Biochemist: The target is a cupin domain-containing protein from Phycisphaerae: MGTPLLDGTRPELVELLATCPIVAGATVSRALLNTPDGRVIVFAMDAGQEMSEHRAPFMASVQVLDGRLSFGVDGKDREMRANDWLIMPPNAPHRLLAIEPTRFVLTLFKRGS

The starting antibody Fv, numbered sequentially along each chain, is: VH: QVQLQESGPGLVKPSETLSLTCTVSGFSIRHSLWSWIRQPPGKGLEWIGYIQYGKSPNFHSPLKSRVTISVDTSKNQFSLKLSSVTAADTAVYYCAKIVGILTFGSGTAYVFDYWGQGTLVTVSS VL: DIQMTQSPSSLSASVGDRVTITCRASENINGKLAWYQQKQGKAPKLLLYAADFLEDGVPSRFSGSGSGTDYTLTISSLQPEDFATYFCQHHENNIFTFGQGTKLEIK

Structural biologist: Every structure and binding effect we discuss is predicted by computation rather than measured.

Biochemist: The first trial swaps F to W at VH position 104, Y to I at VL 49 and E to R at VL 55. What happens?

Structural biologist: VH F104 rests against target G38, R39, F58, L108 and K110. VL Y49 touches target P57 and hydrogen-bonds to N91, while VL E55 forms a salt bridge with target R55. Predicted binding is far weaker, and no reliable pose emerges. Placing arginine opposite arginine may cause repulsion, though any of the swaps could contribute.

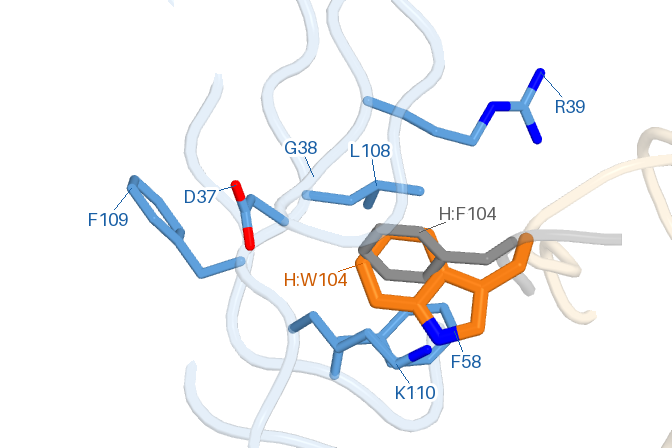
F to W at VH 104 near target R39, F58 and L108, with the old side chain gray, the new orange and the target blue. In every panel, a dashed line is a polar contact in that particular model; the discussion ignores those that don't recur across predictions.

Biochemist: What about L to W at VH 102 with Y to W at VH 110?

Structural biologist: The leucine contacts target H54 and A56 and makes a backbone hydrogen bond with R55; the tyrosine grazes H54. The pair comes out ahead in the prediction and becomes the current lead. VH W102 keeps those contacts, reaches target F43, M51, L106 and L108, and hydrogen-bonds to H94. VH W110 settles against target H54. The larger ring at 102 probably fills a mostly hydrophobic pocket, but both swaps may help.

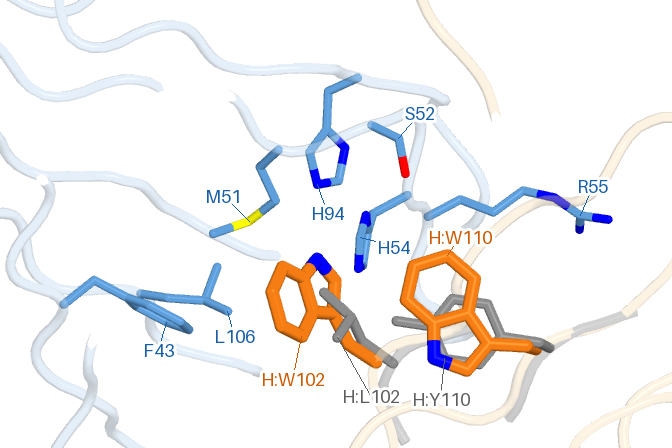
L to W at VH 102 and Y to W at VH 110, with target F43, M51, H54 and H94.

Biochemist: And G to F at VH 100 with S to F at VH 106?

Structural biologist: The glycine makes backbone hydrogen bonds with target E53 and R55, and the serine touches target M1. This is predicted to diminish binding. VH F100 meets target H54, and VH F106 meets target R39, F58 and K110, but the pose shifts. Despite gains elsewhere, target E53 loses contacts with VH 31, 97, 99 and 100, suggesting that added bulk displaces an anchor.

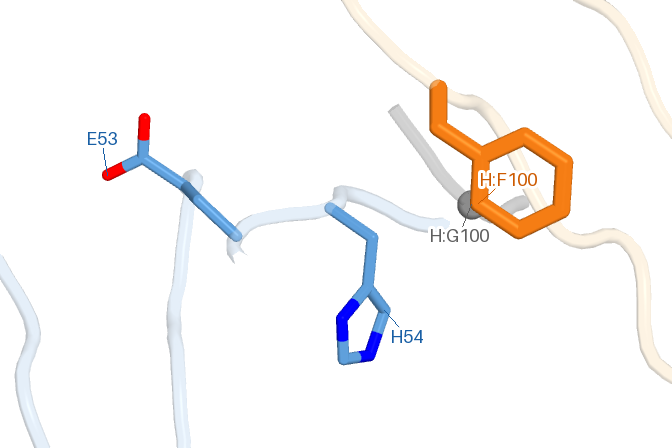
G to F at VH 100 beside target E53 and H54.

Biochemist: How about I to F at VH 101, S to K at VH 106 and D to E at VL 56?

Structural biologist: The old residues touch target R55, M1 and, faintly, N91, respectively. The variant scores far below the current lead. Without a dependable pose, the contacts cannot explain why.

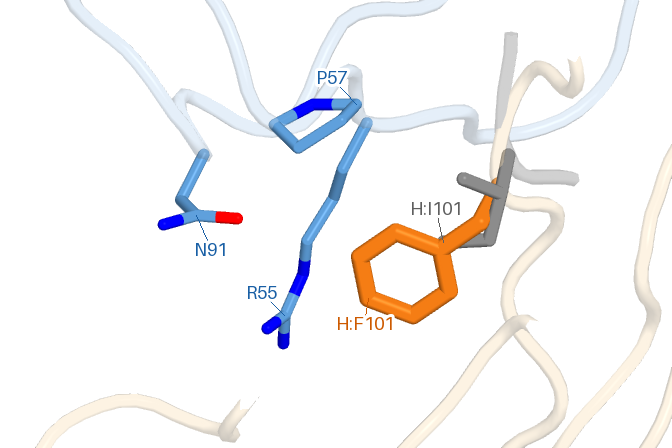
I to F at VH 101 near target R55, P57 and N91.

Biochemist: What follows from L to V at VH 33 and G to S at VH 100?

Structural biologist: The leucine brushes target S52, and the glycine pairs with the target backbone at E53 and R55. The change is computed to be unfavorable. VH V33 has no lasting contact, and VH S100 gains target H54 but loses the E53 bond. The pose moves, costing VH H31 its hydrogen bonds. Even a small side chain at 100 may crowd the backbone pairing.

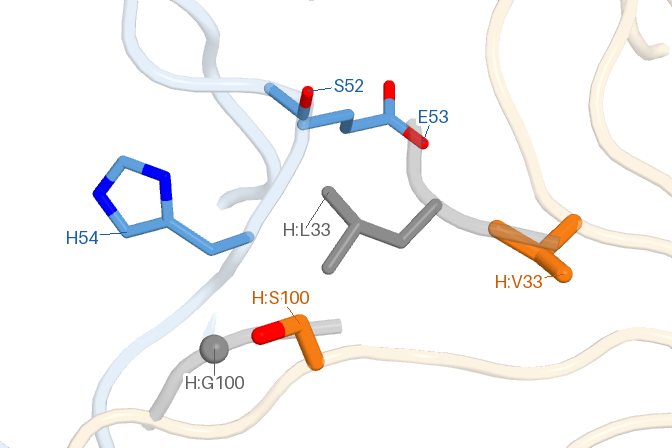
G to S at VH 100 and L to V at VH 33, with target S52, E53 and H54.

Biochemist: Take H to Y at VH 31 with S to P at VH 106.

Structural biologist: The histidine bonds to the target's E53 backbone and lies against R95, hydrogen-bonding to it too. The serine touches target M1. These swaps are predicted to boost binding and are carried forward. VH Y31 keeps all but the R95 hydrogen bond, while VH P106 just grazes target R39. The contacts offer no clear explanation; perhaps tyrosine covers the arginine better, or proline stiffens the loop.

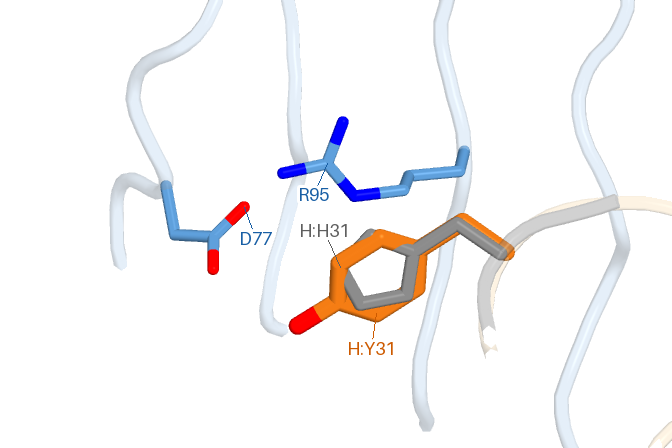
H to Y at VH 31 near target D77 and R95.

Biochemist: What of Y to L at VH 31 and K to G at VH 97?

Structural biologist: The tyrosine contacts target E53 and R95, and the lysine forms a salt bridge with E53. The variant comes out far behind in the prediction, with no trustworthy pose. Removing the salt bridge is a plausible cause, though losing the ring may also matter.

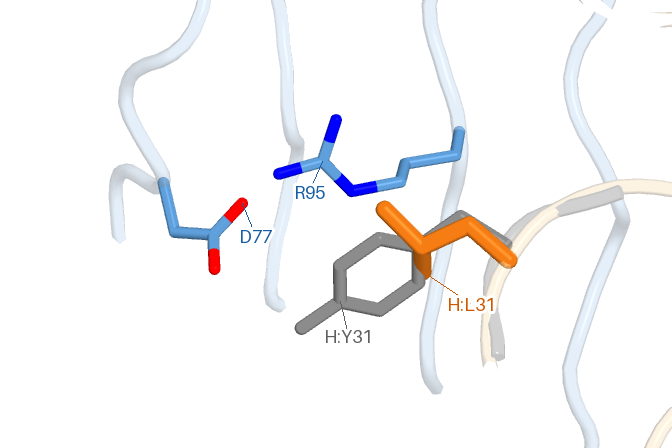
Y to L at VH 31, overlaid on the earlier design's pose, with target D77 and R95.

Biochemist: Suppose VH takes Q to Y at position 52, V to I at 99 and A to L at 109.

Structural biologist: The glutamine skims target E50 and S52, the valine lies along target E53, H54 and R55, and the alanine has no consistent contact. This scores above the current lead and replaces it. VH Y52 rests on target S52 and hydrogen-bonds to its backbone and to E50. VH I99 keeps the same neighbors, and VH L109 remains unengaged. Tyrosine's longer reach looks the likeliest reason, although it is not tested alone.

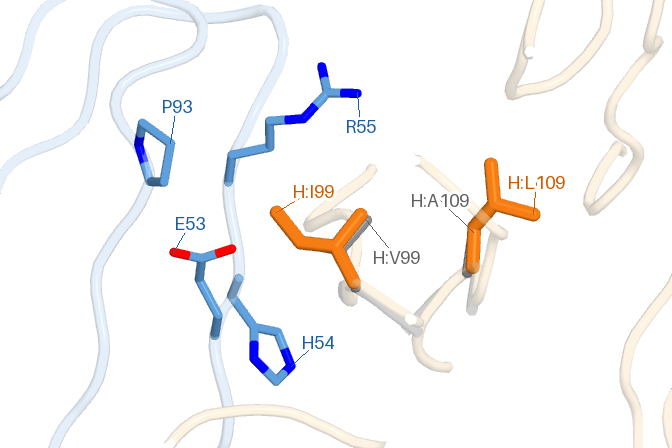
V to I at VH 99 and A to L at VH 109, with target E53, H54 and R55.

Biochemist: And F to M at VH 104 with L to I at VL 33?

Structural biologist: The phenylalanine sits among target G38, R39, F58, L108 and K110, with a backbone hydrogen bond to N34. The leucine makes no stable contact. Predicted binding is essentially unchanged, so the current lead stays. Both replacements reproduce the old contact pattern, suggesting that VH 104 can manage with a flexible hydrophobic side chain.

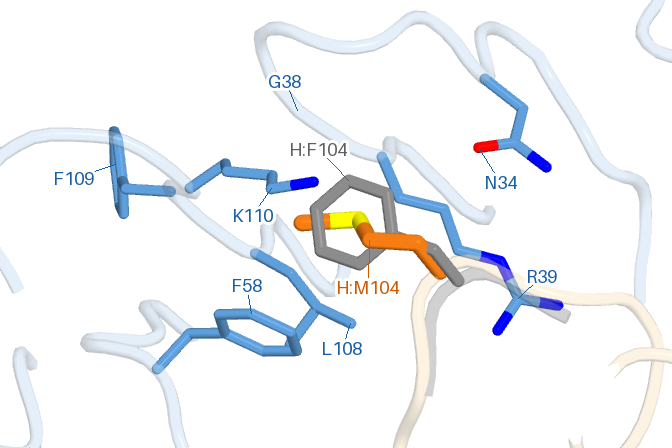
F to M at VH 104 among target N34, R39, F58 and L108.

Biochemist: How do I to D at VH 99 and Y to F at VL 49 fare?

Structural biologist: The isoleucine lines target E53 through R55; the tyrosine touches target P57 and bonds to N91. The pair is computed to be strongly unfavorable. VH D99 gains a salt bridge with target R55 but loses H54 and sits near the negative E53. VL F49 keeps target P57 but lacks the hydroxyl for N91. Repulsion and lost contacts probably outweigh the new bridge.

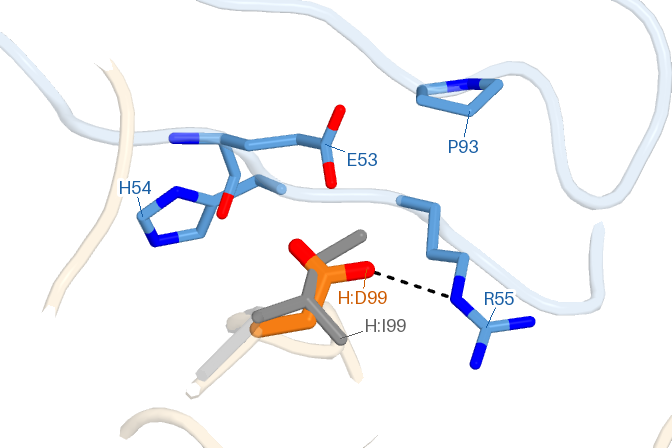
I to D at VH 99 beside target E53, H54 and R55.

Biochemist: Consider I to L at VH 101, W to S at VH 102 and F to V at VL 53.

Structural biologist: The isoleucine touches target R55, the tryptophan fills the pocket by target F43 and M51, and the phenylalanine covers target P57 and F58. Predicted binding is much weaker. VH L101 keeps its contact, but VH S102 retains only its backbone bond, and VL V53 hardly reaches target P57. Hydrogen bonds to target N34, R39 and N91 also vanish. Removing both rings likely empties the pocket and loosens its surroundings.

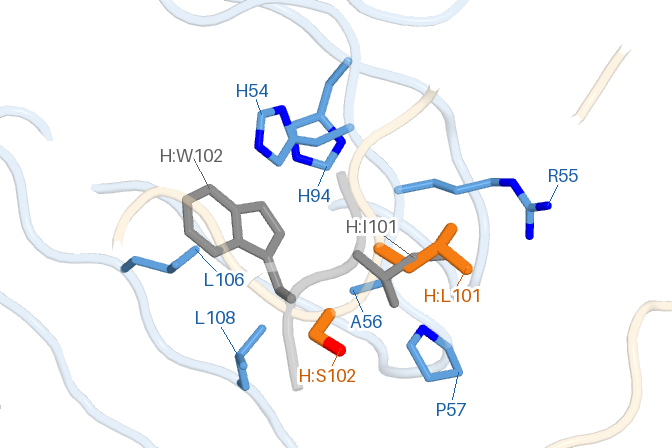
W to S at VH 102 and I to L at VH 101, with target H54, R55, H94 and L106.

Biochemist: What about Y to E at VH 52 with I to V at VH 99?

Structural biologist: The tyrosine bonds to target E50 and S52, and the isoleucine lies along target E53 through R55. This scores below the current lead. VH V99 keeps those neighbors, but VH E52 only brushes target S52. The lost hydrogen bonds may be responsible, perhaps with repulsion from target E50.

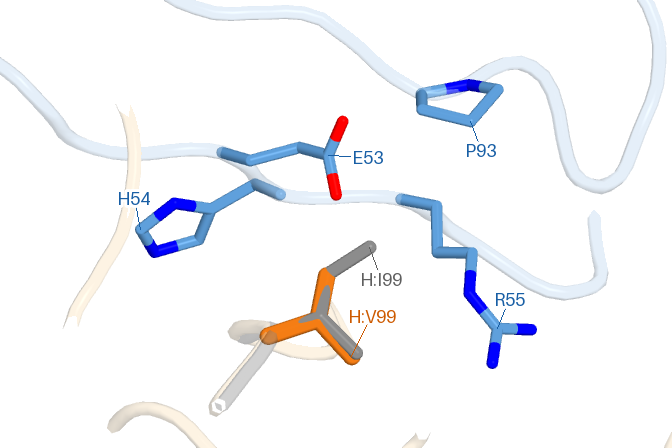
I to V at VH 99 near target E53, H54 and R55.

Biochemist: And Y to N at VH 52 with I to D at VH 99?

Structural biologist: The same residues again start out holding target E50 and S52 through R55. These swaps are predicted to diminish binding sharply, leaving no credible pose. Asparagine may be too short to replace tyrosine, and aspartate may again be repelled by target E53.

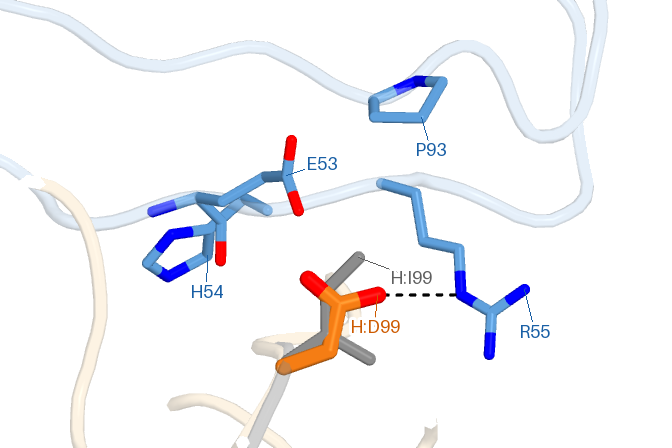
I to D at VH 99 with target E53, R55 and P93.

Biochemist: What happens with Y to H at VH 31 and G to N at VH 100?

Structural biologist: The tyrosine contacts target E53 and R95; the glycine bonds to target E53 and R55. The variant falls far behind in the prediction. VH H31 regains its hydrogen bond to target R95, but VH N100 trades the target E53 bond for contact with H54. VH Y52 loses its bond to target S52, and VH W102 loses target H94 and L108. Position 100 is the likelier cause, since every replacement there breaks the same backbone bond.

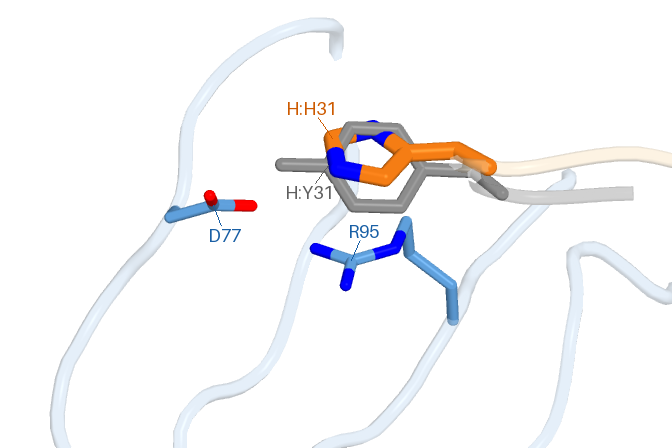
Y to H at VH 31 beside target D77 and R95.

Biochemist: Which design is best overall?

Structural biologist: The one from the eighth trial, carrying VH Y31, Y52, I99, W102, P106, L109 and W110 with VL unchanged. Its interface is confidently modelled, and its predicted binding is far stronger than the starting design's. Its sequence is: VH: QVQLQESGPGLVKPSETLSLTCTVSGFSIRYSLWSWIRQPPGKGLEWIGYIYYGKSPNFHSPLKSRVTISVDTSKNQFSLKLSSVTAADTAVYYCAKIIGIWTFGPGTLWVFDYWGQGTLVTVSS VL: DIQMTQSPSSLSASVGDRVTITCRASENINGKLAWYQQKQGKAPKLLLYAADFLEDGVPSRFSGSGSGTDYTLTISSLQPEDFATYFCQHHENNIFTFGQGTKLEIK

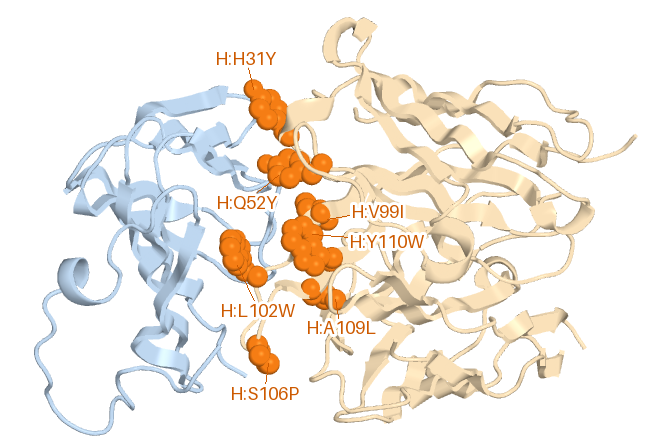
The whole final complex, with the target pale blue, the binder pale orange and side chains that differ from the start as orange spheres.

Biochemist: So what does this target want from a binder?

Structural biologist: The swaps come in groups, so individual roles are inferred. The predictions favor backbone pairing with target E53 and R55, supported by glycine at VH 100 and a branched hydrophobic residue at VH 99. They favor tryptophan in the pocket at VH 102, phenylalanine or methionine at VH 104, and a hydrogen-bonding tyrosine at VH 52. Aromatic rings at VH 31 and 110 and VL 49 and 53 complete the surface, while VH K97 and VL E55 complement target E53 and R55. They argue against a side chain at VH 100, acids at VH 52 or 99, shrinking the contacting rings, and removing or reversing those paired charges.